Scientist: The starting design is a 63-residue minibinder against an aldoketomutase from Pseudomonadota.

Target: MTVWLRQYCFNVKDIEASIKFYEAIGLECTSRTQITDEIKEAVLENPTRGAWLQLAENSTIEGPINMGTAFWKLYIYTDDCQGAYDRAMAAGAKSHTAPYKMERWPTTVAFVECPDGYLIEFLQRDEAPTENTAGGTPRDQNINC

Starting binder: ERRYSWGDYEVIIRIEDGRLYAYVKEKDGDEETLLASIPFEDSETIEDHLEEVWDALDNWLNR

Computed backbone of the complex, before any changes:
């Protein structure tokens, strides 16, 4: 028996506005479903890879979405952190942290809030790790030998 | 074993008993932390698995 995580579903206030937001940053809406009279759902994904982001609009929820204390952040990996940030801002995100480069490893990150207040981290690996030469006598004096 | 540099960190890859083990340490430190343990066939290369190792490194550093 095998189990695996596939997606999480987040409540949103206005599903069409949220779809437009996530499409602006590069995801594709691949499904819209009326689940009940009160609940609509949508799926956002990169069709070539990654997990699914599911959204639910539930008309029985009054007022803005309550963030509470349980949700921390959604990680969105990207090869263009500045571009993803700019697109999110143009689509109505609230900036939390503009793109900045980590000091101790070559990664660029940015933080925004989506329209409902969910925290999103954009994460970019600026360069892949590079192979180093083992000190002077790599294979014959290899550390694992 | 193969060694890779990434900022202040070093990634160490060892092949043992049909598995690839990837570790991270600070360049100036001795403490290694296991990032990944991946089945490794004789027909594969370390390069075949590097993207998976780099993803594990990203998750470890940016948690």
């Amino acid at each position: 028996m095998t189990v695996w995580l596939r997606q999480y579903c987040f409540n949103v206030k206005d599903i069409e506005a949220s779809i437009k937001f996530y499409e602006a940053i590069g995801l594709e809406c691949t499904s819209r479903t009326q689940i009940t009279d009160e609940i609509k759902e949508a799926v956002l994904e990169n069709p070539t890879r990654g997990a699914w982001l599911q959204l639910a609009e539930n008309s029985t929820i009054e007022g803005p979405i309550n963030m509470g204390t349980a949700f921390w952040k959604l990680y969105i990996y990207t090869d263009d952190c500045q571009g993803a940030y700019d697109r999110a801002m143009a689509a109505g995100a609230k900036s939390h942290t503009a793109p900045y480069k980590m000091e101790r490893w070559p990664t660029t990150v940015a933080f925004v809030e989506c329209p409902d207040g969910y925290l999103i981290e954009f994460l970019q690996r600026d360069e892949a790790p590079t192979e180093n030469t083992a000190g002077g006598t790599p294979r014959d004096q290899n550390i694992n030998c | 074993e193969r060694r890779y540099s990434w900022g202040d960190y070093e990634v160490i890859i060892r092949i043992e008993d049909g598995r690839l083990y990837a570790y991270v340490k600070e360049k100036d430190g001795d403490e290694e932390t296991l990032l990944a343990s991946i089945p490794f066939e004789d027909s594969e290369t370390i390069e075949d698995h590097l993207e998976e190792v780099w993803d594990a490194l990203d998750n470890w550093l940016n948690r």

How does it sit?

Colleague: Its first strand pairs with the target's loop at Thr130 and Asn132, while its helix rests against target Tyr77, Trp105, Leu123 and Arg125. Residues we name from 75 upward are the target's; lower numbers are the binder's. Every structure and outcome here is computed, and none is measured.

Scientist: Tyr9 lies against Arg104 and Trp105; Asn62 hydrogen-bonds to Tyr75 and Trp105. Would Y9F with N62H hurt binding?

Colleague: No, likely no real effect is predicted. Phe9 keeps both neighbours, while His62 retains only a contact with Leu123. The starting design remains the working design.

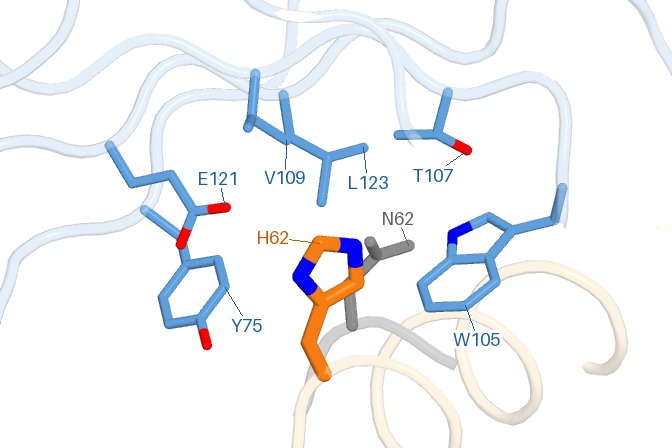
N62H near target Tyr75, Trp105 and Leu123, with the old side chain gray, the new orange and the target blue. Only one of the repeated predictions is pictured each time, with dashes for its possible hydrogen bonds; the text goes by what most predictions agree on, which may be fewer bonds.

Scientist: Tyr4 touches Pro129 through Glu131, Trp6 sits between Trp105 and Pro129, and Asp58 pairs with Arg125. Tell me whether Y4F, W6Y and D58W gain or lose affinity.

Colleague: They gain predicted affinity, and all are carried forward. Tyr6 adds a hydrogen bond to Pro106's backbone. Trp58 trades the salt bridge for broad contact, including Tyr77, Trp105, Thr107 and Leu123. A large ring plausibly suits that partly nonpolar patch, though no mutation is isolated.

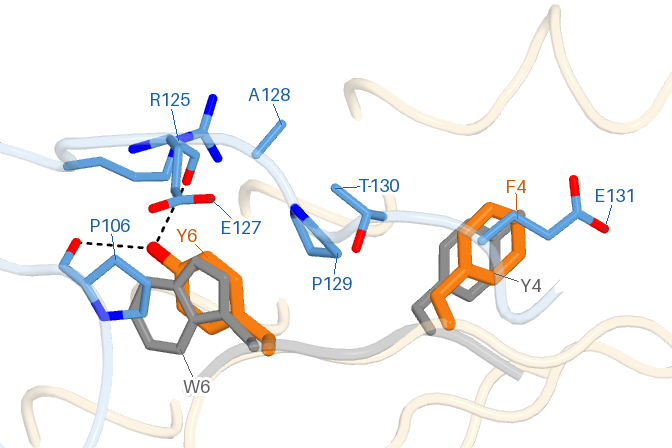
W6Y and Y4F beside target Pro106 and Glu127 through Glu131.

Scientist: Ser5 hydrogen-bonds to Thr130 and Asn132; Asp55 pairs with Arg125. Do S5W and D55Y weaken or strengthen binding?

Colleague: They weaken it greatly in the prediction, leaving no reliable placement. Crowding the paired strand or removing the charge could be responsible.

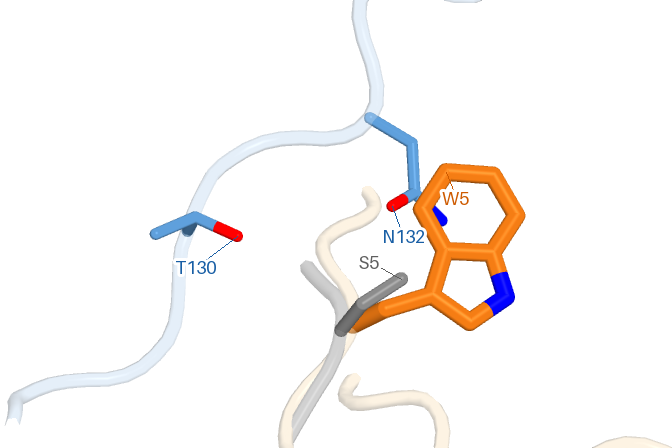
S5W, overlaid on the earlier pose, near target Thr130 and Asn132.

Scientist: Phe4 touches Thr130 and Glu131, Val53 has no lasting target contact, and Trp58 spans Tyr77 to Arg125. Would F4Y, V53I and W58D hurt?

Colleague: Yes, they're predicted to hurt. Tyr4 regains Pro129, and Ile53 stays off the interface. Asp58 restores its salt bridge but covers less surface, which may explain the loss.

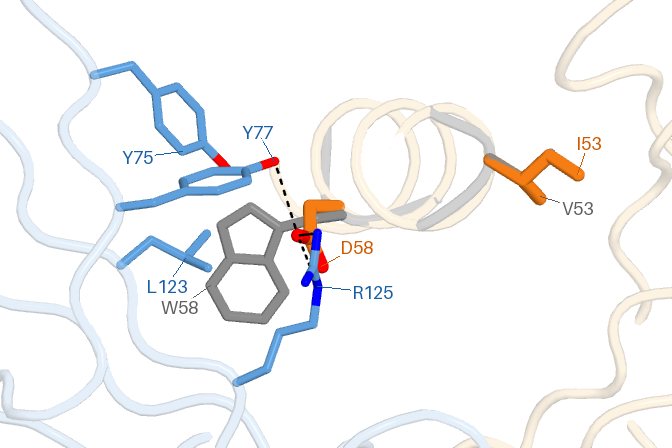
W58D and V53I, with the old binder overlaid on the new pose, and target Tyr77, Leu123 and Arg125.

Scientist: Besides Asp55's salt bridge, Leu61 rests on Trp105 and Arg63 grazes Tyr75. Tell me how affinity fares with D55Q, L61H and R63F.

Colleague: Predicted affinity drops sharply, and the pose becomes uncertain. Losing both a charge pair and a greasy contact is a plausible cause.

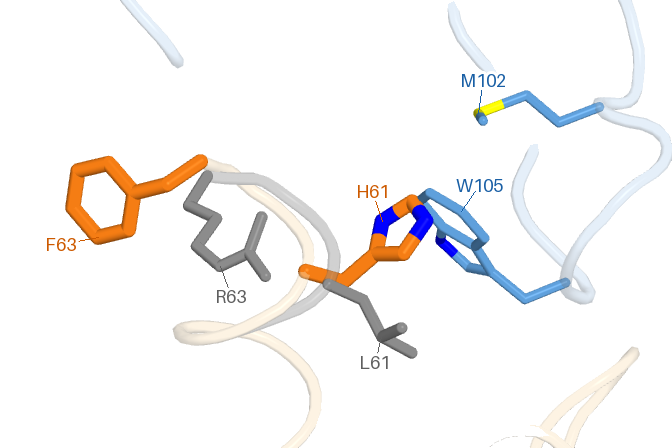
R63F and L61H, overlaid on the earlier pose, near target Met102 and Trp105.

Scientist: Gly7 skims Arg104 through Pro106, Phe4 lines the target loop, and Leu61 meets Trp105. Do F4L, G7A and L61F weaken or strengthen binding?

Colleague: Modelled binding is much weaker, with no convincing pose. The binder's turn may need glycine's flexibility, but any of these could be responsible.

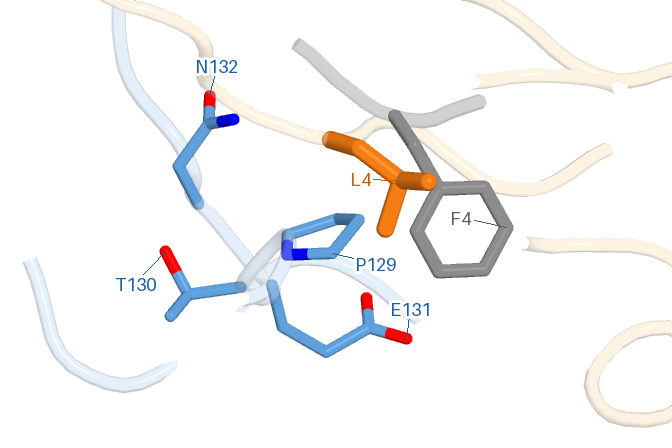
F4L beside target Pro129 through Asn132.

Scientist: Ser5 bonds to Asn132, and Asn59 to Tyr77. Would S5E and N59L hurt?

Colleague: Yes, the prediction is weaker binding. Glu5 keeps the strand pairing, but binder Glu10 loses its bond to Asn132. Leu59 touches Tyr77 without hydrogen bonding. Those polar links may matter.

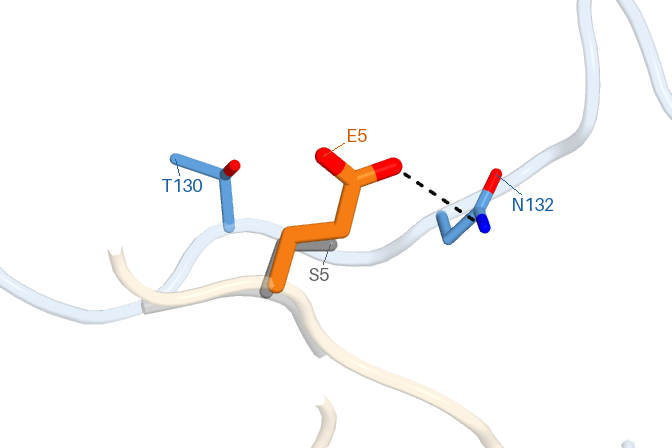
S5E beside target Thr130 and Asn132.

Scientist: Here Tyr9 bonds to Arg104, Asn62 bonds to Tyr75 and Tyr77, and Glu44 is off the interface. Tell me whether Y9F, E44D and N62H gain or lose affinity.

Colleague: They lose predicted affinity. Phe9 touches only Trp105, His62 bonds to Trp105 instead of the tyrosines, and Tyr6 loses its bond to Glu127. Y9F with N62H looked neutral earlier, so the changed background or E44D may matter.

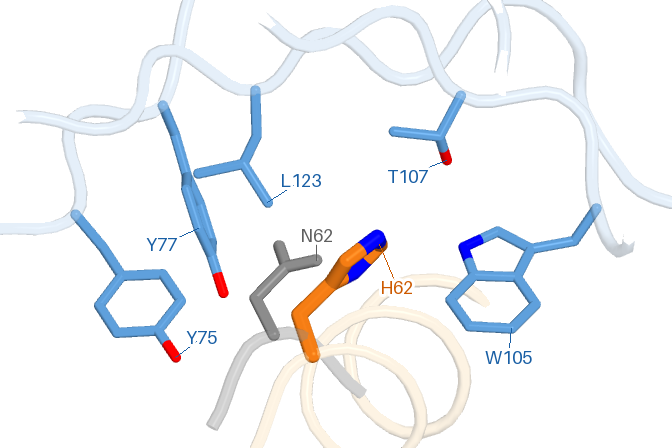
N62H among target Tyr75, Tyr77, Trp105 and Leu123.

Scientist: Arg2 pairs with Glu131, Phe4 lies alongside it, and Leu61 contacts Trp105. Do R2P, F4L and L61K weaken or strengthen binding?

Colleague: They weaken predicted binding severely, and no dependable pose emerges. Proline could disrupt the strand, and lysine puts charge at a nonpolar contact.

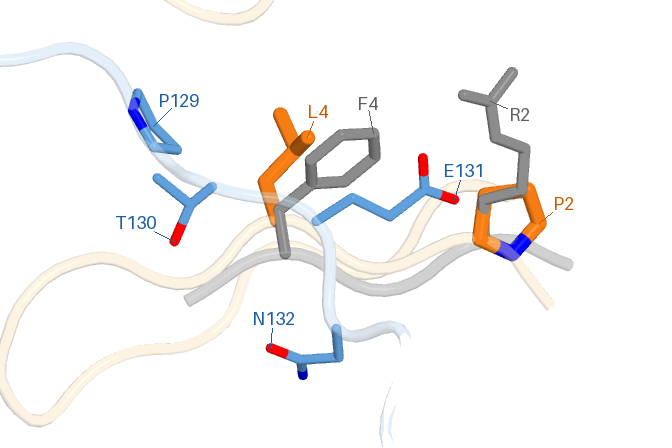
F4L and R2P, overlaid on the earlier pose, beside target Pro129 through Asn132.

Scientist: Tyr9 engages Arg104 and Trp105, and Asp55 holds Arg125. Would Y9V and D55Y hurt?

Colleague: Yes, badly, according to the prediction, which cannot settle on a placement. Valine probably lacks the ring's reach, and tyrosine cannot form a salt bridge.

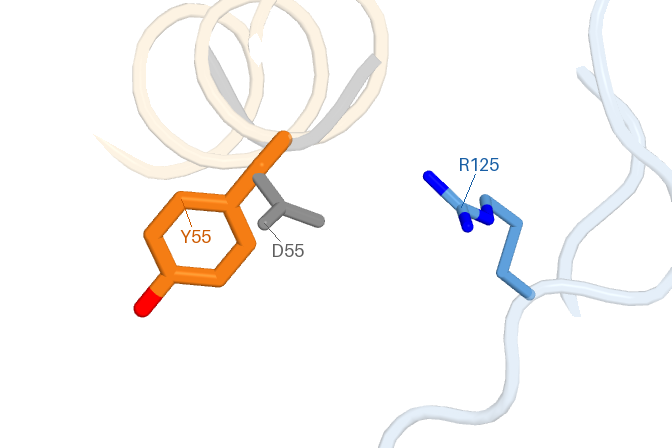
D55Y, overlaid on the earlier pose, near target Arg125.

Scientist: Leu57 only brushes Pro129, and Tyr9 still bonds to Arg104. Tell me whether Y9F with L57M gains or loses affinity.

Colleague: It gains predicted affinity and becomes the working design. Phe9 lies against Arg104 and Trp105, and Met57 settles onto Pro129. Methionine's longer, flexible chain may fill a gap, though it never appears alone.

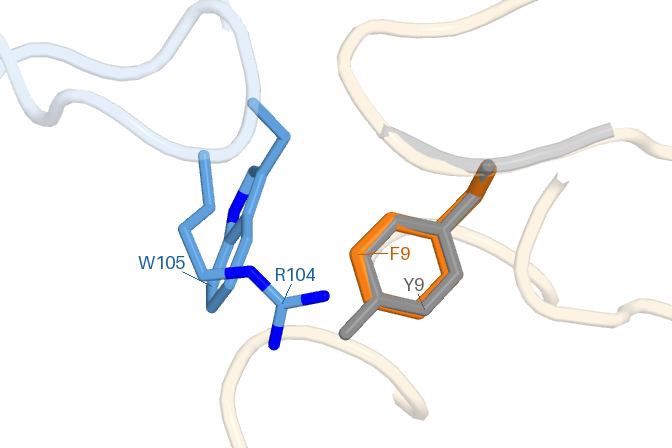
Y9F beside target Arg104 and Trp105.

Scientist: Ser5 bonds to Asn132, Asn62 to Tyr75 and Trp105, and Arg63 grazes Tyr75. Do S5R, N62H and R63T weaken or strengthen binding?

Colleague: They weaken it in the prediction. Arg5 keeps only the backbone pairing, His62 merely touches Trp105, and Thr63 makes no lasting contact. Tyr6 also loses its bonds to the target backbone, suggesting a looser fit.

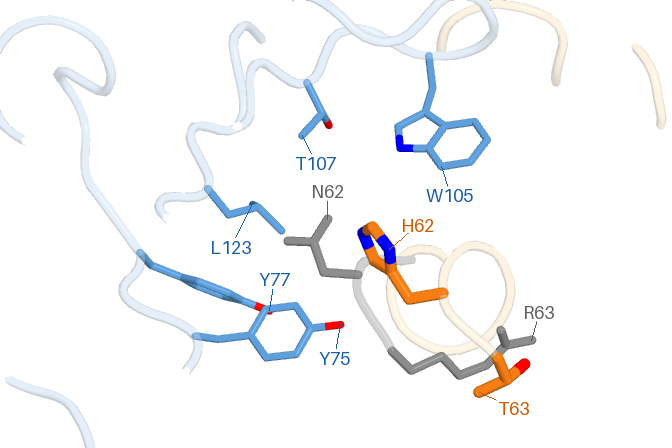
N62H and R63T near target Tyr75, Tyr77 and Trp105.

Scientist: Phe9 covers Arg104 and Trp105, while Asp55 pairs with Arg125. Would F9V and D55Q hurt?

Colleague: Yes, a large loss is predicted. Val9 falls out of contact, and Gln55 offers Arg125 only a neutral hydrogen bond. Both ring and charge may matter, since every replacement of Asp55 so far accompanies a steep drop.

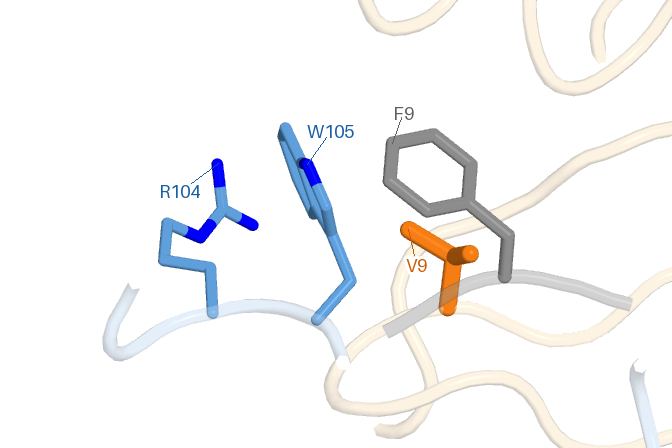
F9V beside target Arg104 and Trp105.

Scientist: Glu26 pairs with Arg104, and both Leu61 and Asn62 meet Trp105. Tell me how affinity fares with E26D, L61G and N62Q.

Colleague: Predicted affinity falls steeply, with no trustworthy pose. Aspartate may not reach Arg104, while glycine removes a nonpolar contact and could loosen the helix.

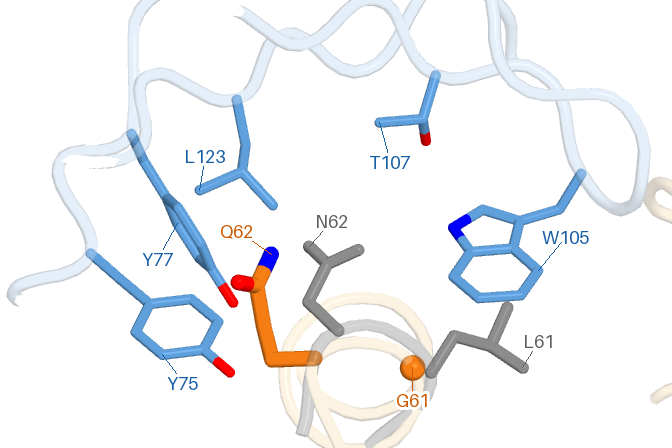
N62Q and L61G, overlaid on the earlier pose, near target Tyr75, Trp105 and Leu123.

Scientist: Asn62 bonds to Tyr75 and Trp105, with Arg63 just reaching Tyr75. Do N62L and R63K weaken or strengthen binding?

Colleague: Expected binding is far weaker. Leu62 touches only Tyr75, Lys63 makes no lasting contact, and Tyr6 and Trp58 lose interactions too. A polar side chain probably suits position 62 better.

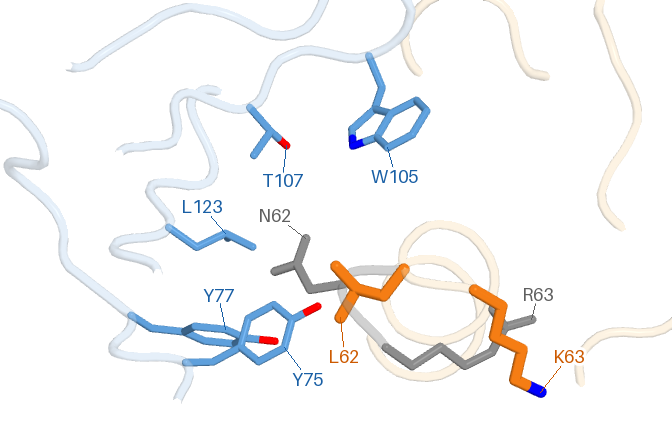
N62L and R63K near target Tyr75, Tyr77 and Trp105.

Scientist: Glu1, Ile15 and Glu41 have no consistent target contact. Would E1S, I15V and E41D hurt?

Colleague: No, they're predicted to help, actually, and all are kept. The new residues also stay off the interface, so contacts don't explain the gain.

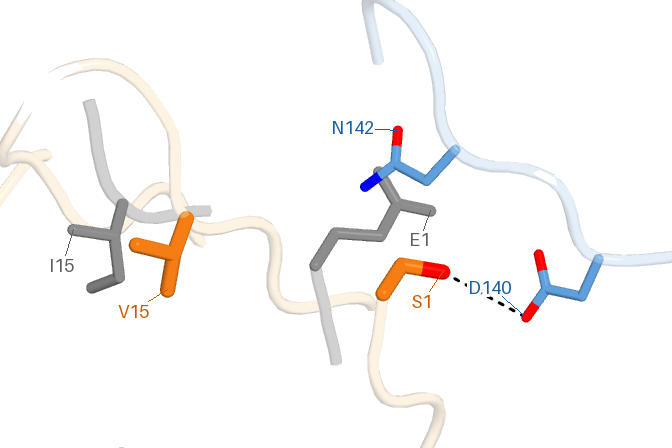
E1S and I15V, shown with target Asp140 and Asn142.

Scientist: Which design comes out best overall?

Colleague: That one, carrying E1S, Y4F, W6Y, Y9F, I15V, E41D, L57M and D58W. Its predicted binding is far better than the start's, with a confidently modelled interface.

Final binder: SRRFSYGDFEVIIRVEDGRLYAYVKEKDGDEETLLASIPFDDSETIEDHLEEVWDAMWNWLNR

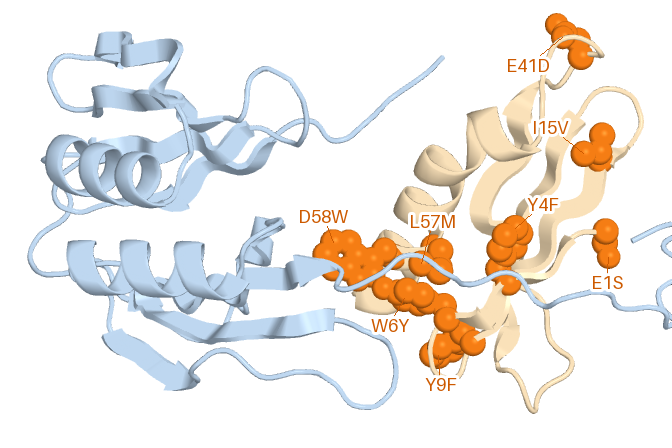
The final complex, with the target pale blue, the binder pale orange and side chains changed from the start as orange spheres.

Scientist: What does this target want from a binder?

Colleague: The predictions favor a first strand paired with target Thr130 and Asn132, with small, polar Ser5 between aromatic Phe4 and Tyr6. Tyr6 hydrogen-bonds to the target backbone at Pro106 and Glu127. Nonpolar side chains cover the rest: Phe9 and Leu61 on Trp105, Trp54 and Met57 on Pro129, and Trp58 across Tyr77, Leu123 and Arg125.

They also favor complementary charges, with Asp8 and Glu26 facing Arg104, Glu51 and Asp55 facing Arg125, and Arg2 facing Glu131. Asn59 and Asn62 supply hydrogen bonds at the helix's end.

They disfavor larger residues at 5, valine at 9, losing the charge at 55, replacing Leu61, and leucine at 62. These mutations all come in combinations, so each individual preference remains an inference.